# A helical minibinder on a dual specificity phosphatase

The surface covered in this case is a patch of helices and neighbouring loops on a dual specificity protein phosphatase from Characiphysae. It mixes hydrophobic and aromatic side chains with charges of both signs, and an 84-residue minibinder lies across it.

Target sequence: MYSTTTTSPHHIPLRTVATNVKLLQQLRVTHILNAAEGDSYMHVNTGAEYYVDTGIIYHGVPANDMDYFNLSIYFEECADFIAQALAYKGDRGKVYVHCQKGYSRSATVVVAYLMLRHKLDVRAALATVREKREIGPNDGFLYQLCQLNDKLETEGKL

Starting binder: QLSASEVLRLIRRAMRRGFAGGDPPDDAELDAIAEAADAYLERYLAEHPDEFSARQRRIFYLFLEIRRWMRRERRERRRRRRRR

Folding the sequences together gives this model.
């Protein structure tokens, strides 16, 4: 977690941090994005009710870490949530973006956010997130980021 | 006529077959298998121009470029950690 005063919105941590409300509150996290919502072995079984009465605003996406899973259908809604979180109460918000491993699903969502809202191409966005921590989107997610890059270039948005 | 999904599946199969021979591959073996899979896809794209739209070809070449770049960066990060 390193969202101080810039557009670097996130920390991609282990699931144990995501479920520790006291730690999240000590870190002054205002928003949490669960990119692995669900109750299987590859998911983190939380939801809006898990954070009720905590002051933490929740969004969940039921993504599977499979290269055939279409994560791109969630890119815009996740980018909106991250942007809203960072603008929260005069730019004081902190958003915690996670999945189970912090490596593939959550990393992909953050990269897509940088591409969609900060006009970074896919290489620059990947490099930006990677400087903060190890990431490894699966090949399907990486391909979907390349598809997004081509779309944004074609639309003149990079 | 191969879809984007089928091409990705071919890369995944090539990667899996490269180390299906028993012992888990080390980092160098994984890189070699990945490079062979990328070279196969690149050659296939060149030899079958009519099976892909211009947009699909741009995306596949970008995908291969990014995969190669990420492998180089991973190797460099491993070398830096060992020197420390």
């Amino acid at each position: 977690m390193y969202s101080t005063t810039t557009t670097s919105p996130h920390h991609i941590p282990l699931r144990t941090v995501a479920t520790n409300v006291k730690l999240l509150q000590q870190l002054r996290v205002t928003h949490i994005l669960n990119a692995a919502e669900g109750d299987s072995y590859m998911h983190v079984n939380t939801g809006a009710e898990y954070y009720v009465d905590t002051g933490i605003i929740y969004h969940g996406v039921p993504a599977n870490d499979m290269d055939y899973f279409n994560l791109s259908i969630y890119f815009e809604e996740c980018a909106d949530f991250i942007a809203q979180a960072l603008a929260y109460k005069g730019d004081r918000g902190k958003v915690y973006v996670h999945c189970q491993k912090g490596y593939s699903r959550s990393a992909t969502v953050v990269v897509a956010y940088l591409m969609l809202r900060h006009k970074l191409d896919v290489r620059a966005a990947l490099a930006t997130v990677r400087e903060k921590r190890e990431i490894g989107p699966n090949d399907g997610f990486l391909y979907q980021l390349c598809q997004l890059n081509d779309k944004l270039e074609t639309e003149g948005k990079l | 006529q191969l879809s984007a999904s089928e091409v990705l599946r071919l890369i995944r199969r090539a990667m899996r077959r490269g180390f299906a021979g028993g012992d888990p591959p080390d980092d160098a073996e994984l890189d070699a298998i990945a490079e062979a899979a990328d070279a196969y896809l690149e050659r296939y794209l060149a030899e079958h121009p009519d099976e892909f739209s211009a947009r699909q070809r741009r995306i596949f070449y970008l995908f291969l470029e990014i995969r190669r770049w990420m492998r180089r960066e991973r190797r460099e990060r491993r070398r830096r950690r060992r020197r420390r």

Binder helix 3 runs over the target's V122, L142, Y143 and C146, with charged side chains facing the target's R123, R130, D139 and D150. Binder helix 1 reaches the target's D67 and Y143. Every structure and outcome here is a computed prediction about the interface, with nothing measured. All mutations are in the binder, and each variant is built on the best design so far and compared with it.

## R67Y/R77L

The R67Y/R77L variant is predicted to bind worse than the starting design. Tyrosine still touches the target's D139 but cannot form arginine's salt bridge. Leucine leaves the target's R130, removing both a contact and a like-charge pairing. The lost bridge may matter, but the two effects cannot be separated.

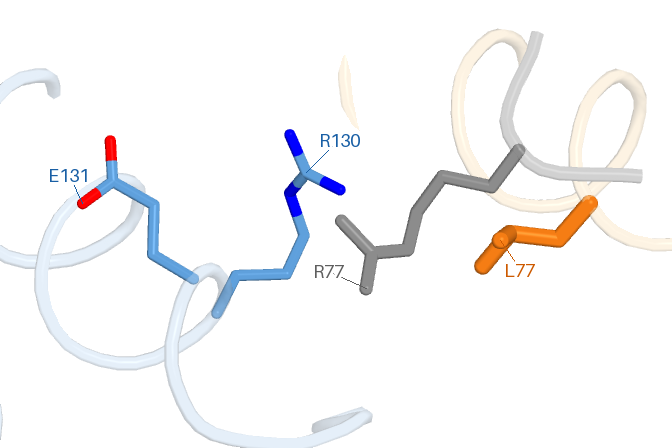
R77L beside target R130 and E131, with the old side chain gray, the new one orange and target residues blue. Only one of the repeated predictions is pictured each time, with dashes for its possible hydrogen bonds; the discussion ignores those that don't recur across predictions.

## E65D/R67W

If tested, E65D/R67W should come out level with the starting design. The shorter aspartate only grazes the target's R123, and tryptophan replaces the salt bridge to target D139 with a hydrogen bond. Binder V7 gains contact with target Y143 as binder F60 loses it. Neither bridge appears indispensable here.

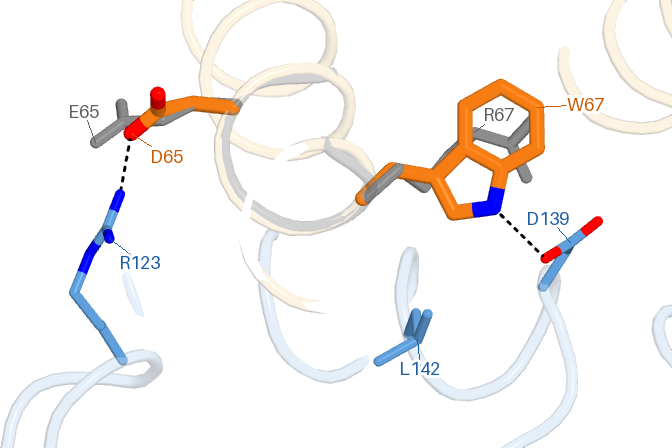
R67W and E65D with target R123, D139 and L142.

## E65Q/M70I

Predicted affinity following E65Q/M70I is about unchanged. Neutral glutamine gives up the salt bridge to target R123. Isoleucine stays against target L142, although the backbone hydrogen bond to target R130 disappears. Binder R72 no longer sits near the like charge of R123, which may offset these losses.

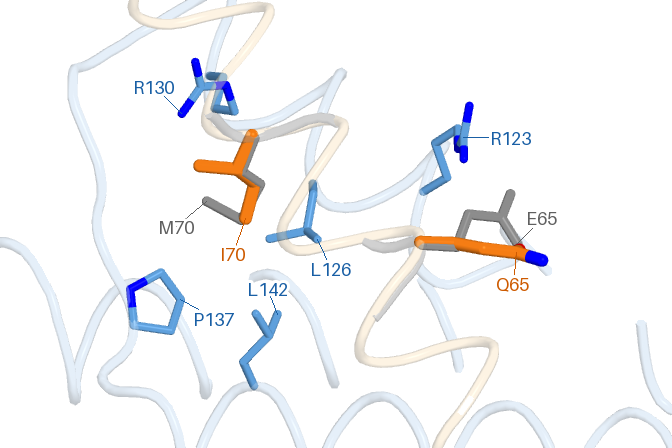
M70I and E65Q with target R123, L126, R130, P137 and L142.

## A4V/I59T

Swapped into the starting design, A4V/I59T makes little difference to modelled binding, and the starting design is retained. Valine meets the target's Y143 as alanine does. Threonine keeps isoleucine's contacts with target Y143, C146 and Q147, losing only D150, so position 59 seems to accept a smaller, polar residue.

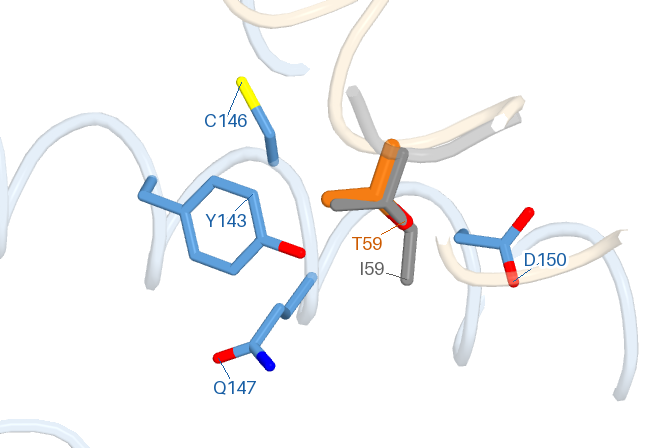
I59T with target Y143, C146, Q147 and D150.

## L8V/I59S/R77Y

Here L8V/I59S/R77Y is examined. Predicted binding is enhanced, and this becomes the best design so far. V8 lies against the target's D67 and Y68, whereas leucine meets Y143. Serine keeps target Y143 and Q147 but releases C146 and D150, and tyrosine withdraws from the like-charged target R130.

Binder V7 now reaches target Y143, and binder I11 reaches target D139. The smaller side chains may let helix 1 settle differently, though no single mutation can be credited.

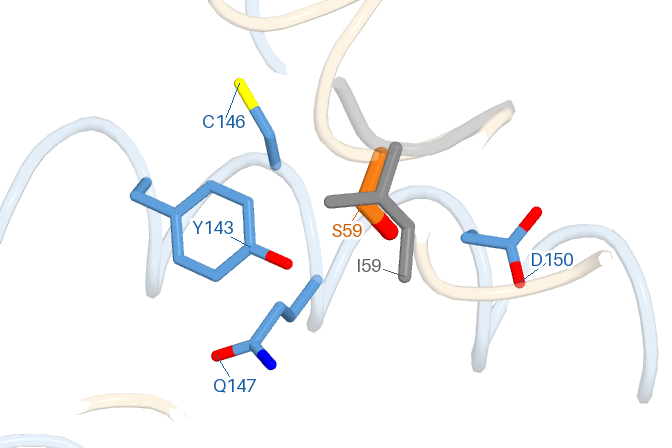
I59S with target Y143, C146, Q147 and D150.

## A4L/R84Q

For A4L/R84Q, predicted affinity is improved, and both mutations join L8V/I59S/R77Y in the best design so far. In the parent design, A4 has no lasting hold on the target, whereas the longer leucine spans the target's N70, Y143 and Q144. Position 84 stays clear of the interface with either side chain, so added packing by L4 is the likelier explanation.

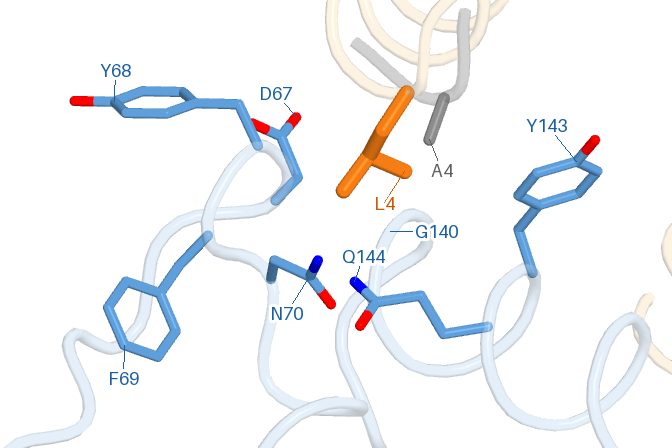
A4L with target D67, Y68, F69, N70, G140, Y143 and Q144.

## L4P/V8L/R12S

The L4P/V8L/R12S variant is predicted to bind far worse. Proline retains the target's Y143 but loses N70 and Q144, L8 leaves target D67, and serine cannot keep arginine's salt bridge to D67. Binder R9 takes over that bridge, while binder V7 and I11 lose their contacts, suggesting that helix 1 has been reseated.

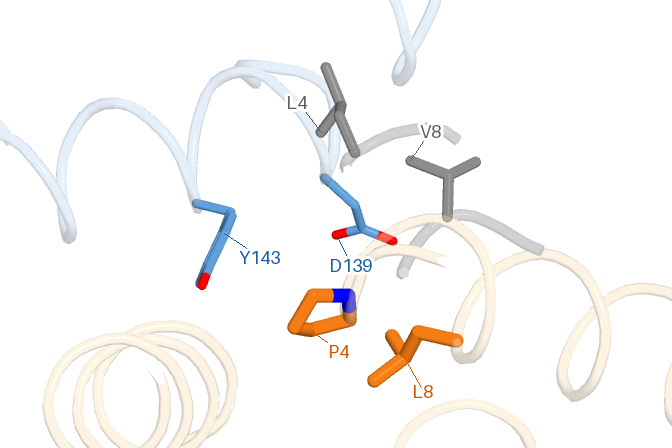
L4P and V8L with target D139 and Y143, the old binder superimposed on the new pose.

## S5W/F63W/I66V

If tested, S5W/F63W/I66V should fall far behind the best design so far. Where S5 only brushes target Y68, tryptophan covers target D67, D139, G140 and Y143. W63 keeps phenylalanine's partners and adds a hydrogen bond to the D139 backbone.

However, the shorter V66 loses target V122 and R123, keeping only L142. Binder L4 also leaves target N70 and Q144, and binder V7 leaves Y143. The new contacts apparently do not make up for the old ones.

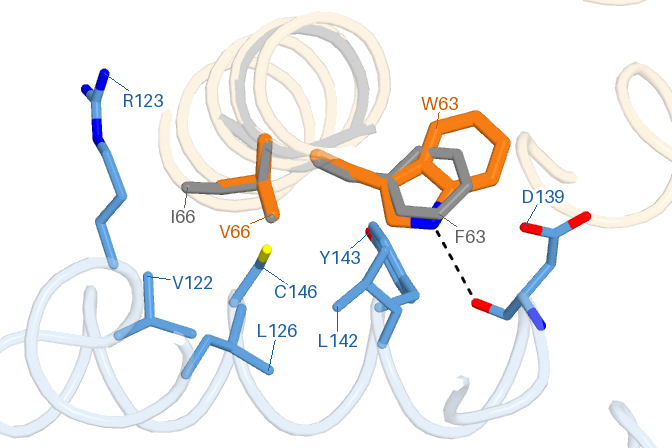
F63W and I66V with target V122, R123, L126, D139, L142, Y143 and C146.

## R12M/R58K/R72S

Computed affinity following R12M/R58K/R72S is much lower. Methionine loses the salt bridge to target D67, and lysine moves position 58's bridge from target D150 to E153. Serine removes a like charge near target R123, but any relief is evidently insufficient. Binder L4 and V7 again lose contacts, although neither is mutated.

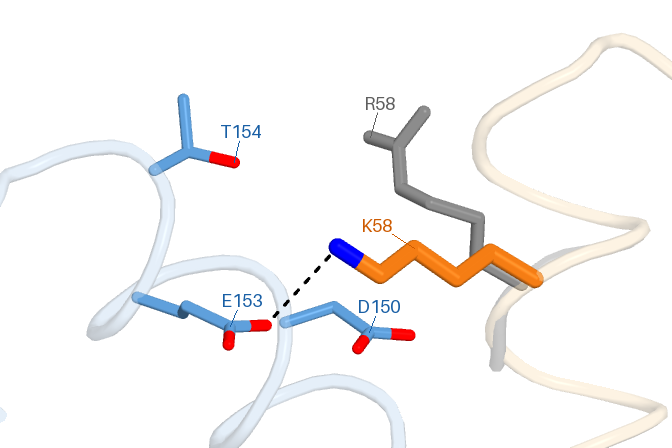
R58K with target D150, E153 and T154.

## S5L/F63G/E73I

Swapped into the best design so far, S5L/F63G/E73I severely impairs modelled binding. The F63 ring rests among the target's D139, L142, Y143 and C146, whereas glycine scarcely reaches C146. Isoleucine still touches target R130 but has no charge to bridge it. L5 gains target Y143, and the binder shifts position. Removing the ring probably leaves a costly hollow, and glycine also tends to weaken helices.

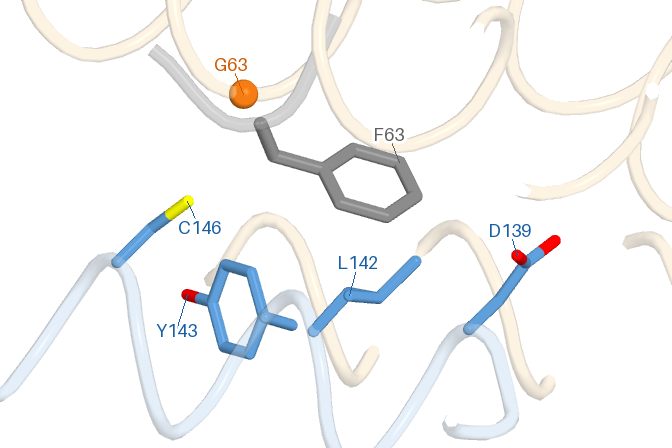
F63G with target D139, L142, Y143 and C146.

## L4P/V7A/V8L

Here L4P/V7A/V8L is examined, and predicted binding is greatly diminished. Proline again keeps only the target's Y143, alanine falls short of that ring, and L8 loses target D67. Binder R12 switches its salt bridge from target D67 to D139. Helix 1 seems to need the fit of these side chains, beyond their being nonpolar.

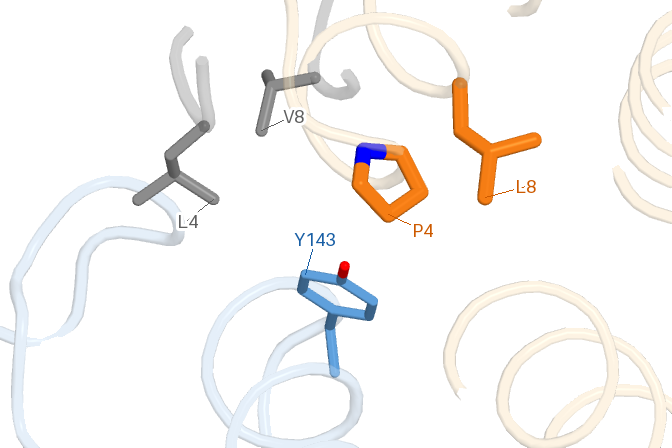
L4P and V8L with target Y143, the old binder superimposed on the new pose.

## S5I/V8E/R58K

For S5I/V8E/R58K, predicted affinity is badly compromised. Glutamate replaces valine's contact with target D67 by a negative charge near target D139, a likely repulsion. I5 gains target Y143 while binder L4 loses its whole patch. K58 again bridges to target E153 instead of D150.

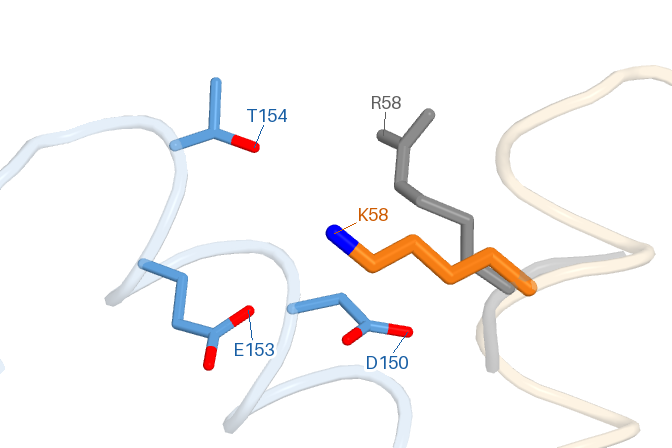
R58K with target D150, E153 and T154.

## V8R/Q56N/L62I

The V8R/Q56N/L62I variant is expected to bind far worse. Arginine adds a salt bridge to target D67 and touches Y68, but binder L4 loses target N70. Position 56 remains marginal. Isoleucine, branched closer to the backbone than leucine, keeps target C146 but trades V122 and N149 for D150. Poorer packing may outweigh the new charge pair.

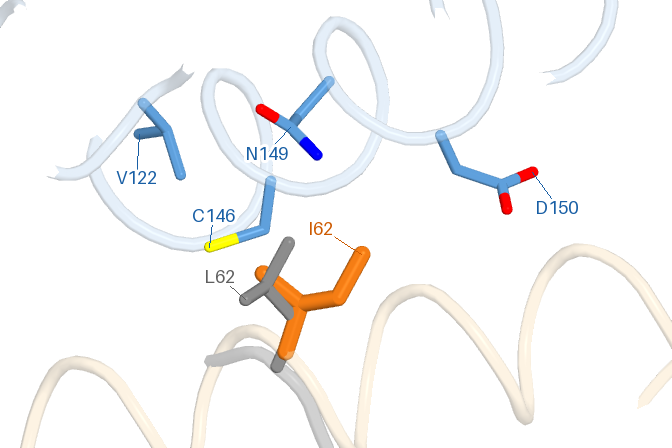
L62I with target V122, C146, N149 and D150.

## F63M/R75A

If tested, F63M/R75A should come out behind the best design so far. Methionine retains the target's L142, Y143 and C146 but not D139, and binder M70 loses L142. Position 75 is away from the target before and after. A flexible chain probably fills this site less well than a flat ring.

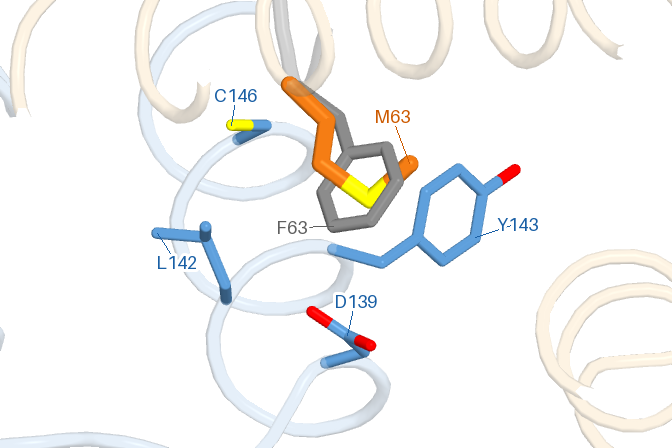
F63M with target D139, L142, Y143 and C146.

## R12I/R72Q

Predicted affinity following R12I/R72Q is much lower. Isoleucine forfeits the salt bridge to target D67, and glutamine removes the like charge near target R123. Binder L4 loses target N70 and Q144, and binder V7 loses Y143. As with serine and methionine at position 12, the result suggests that R12 helps hold helix 1, though other mutations accompany each case.

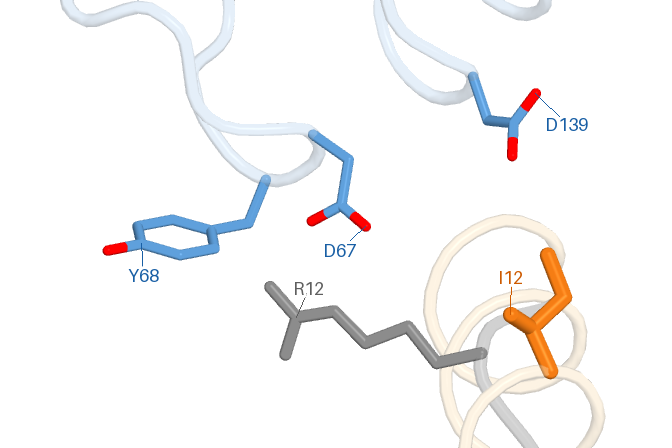
R12I with target D67, Y68 and D139.

## A34G/L41M

Swapped into the best design so far, A34G/L41M sharply impairs modelled binding. Both positions lie in helix 2 and neither engages the target before or after, so direct contacts offer no explanation. Binder L4 and V7 nevertheless lose the same contacts as with R12I/R72Q. The helix 1 fit may be sensitive to the binder's own fold, a reason for caution in blaming any one interface mutation for its loss.

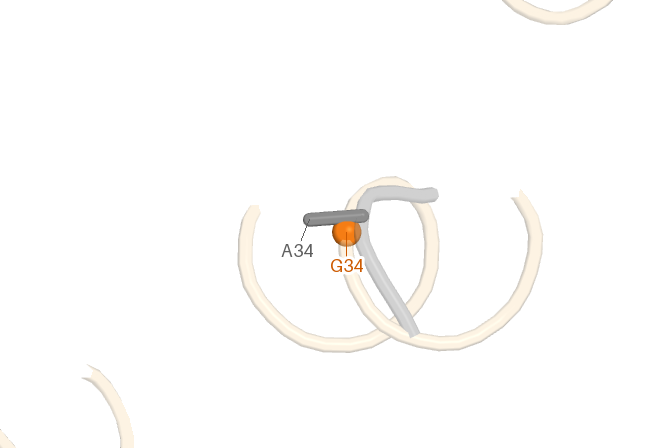
A34G, with no target residue near enough to be drawn.

## L4P/S59T/F63M

Here L4P/S59T/F63M is examined, and expected binding is greatly diminished. Threonine adds target C146 to serine's contacts, but methionine holds only target L142 and Y143, and proline only Y143. Binder V7, V8 and I11 lose their partners. Packing thus thins on both helices, which probably accounts for the drop.

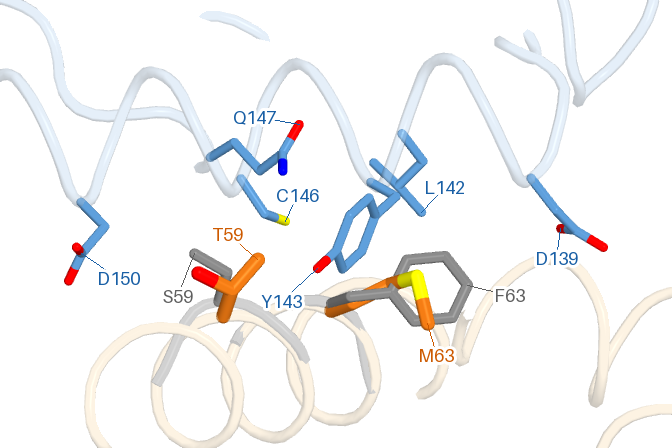
F63M and S59T with target D139, L142, Y143, C146, Q147 and D150.

## L4P/V7S/R67V

For L4P/V7S/R67V, predicted affinity is severely compromised. Proline and serine both come away from the target, leaving its Y143 without L4 and V7. Valine cannot keep arginine's salt bridge to target D139, and binder R12 loses its bridge to target D67. The loosening of helix 1 is a plausible cause, since R67W does without the D139 bridge at no evident cost.

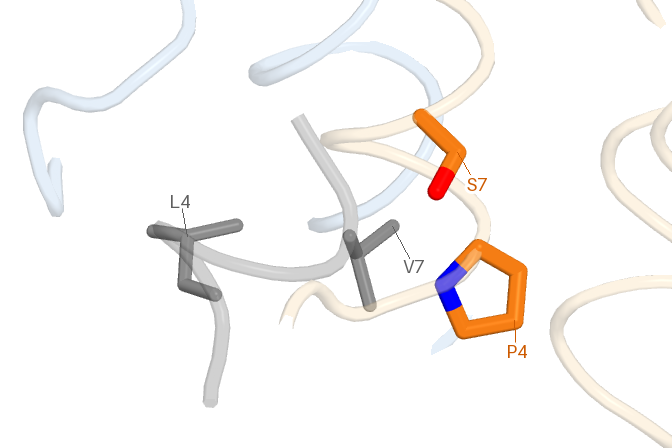
L4P and V7S, the old binder superimposed on the new pose, with no target residue near enough to be drawn.

## What this target wants from a binder

The best design overall carries A4L/L8V/I59S/R77Y/R84Q. Its interface is modelled with confidence, and it is predicted to bind better than the starting design.

Final binder: QLSLSEVVRLIRRAMRRGFAGGDPPDDAELDAIAEAADAYLERYLAEHPDEFSARQRRSFYLFLEIRRWMRRERREYRRRRRRQ

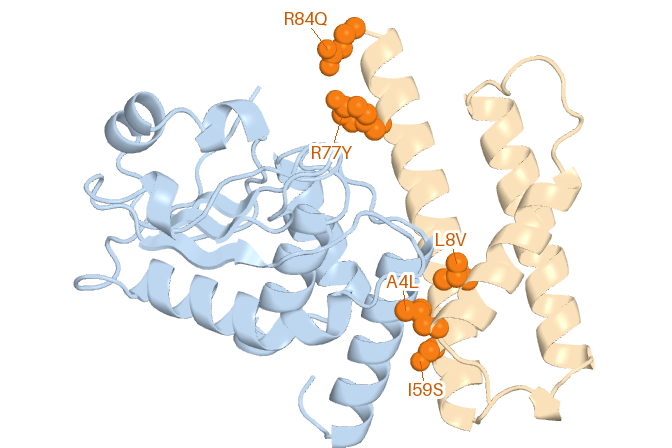
The final complex, with the target pale blue, the binder pale orange and side chains that differ from the start as orange spheres.

The predictions favor a hydrophobic centre on binder helix 3: phenylalanine at 63 against the target's L142, Y143 and C146, with L62 and I66 reaching target V122. Position 59 can be small and polar. Binder W69 covers target R123, L126 and A127, but is never varied.

On helix 1, they favor leucine at 4 across the target's N70, Y143 and Q144, valine at 7 against Y143, and valine at 8 beside D67. Around this packing, the favored design pairs binder R12 with target D67, binder R55 and R58 with target D150, and binder E73 with target R130. The bridges from binder E65 and R67 look more negotiable, at least in the starting design.

The predictions disfavor variants with proline at 4, large residues at 5, charge at 8, neutral residues at 12, lysine at 58 or a replacement for F63, and even changes in helix 2 can be costly. Because mutations come in groups, these preferences are inferences. Together they favor keeping both helices seated around the target's Y143 over adding a contact that displaces others.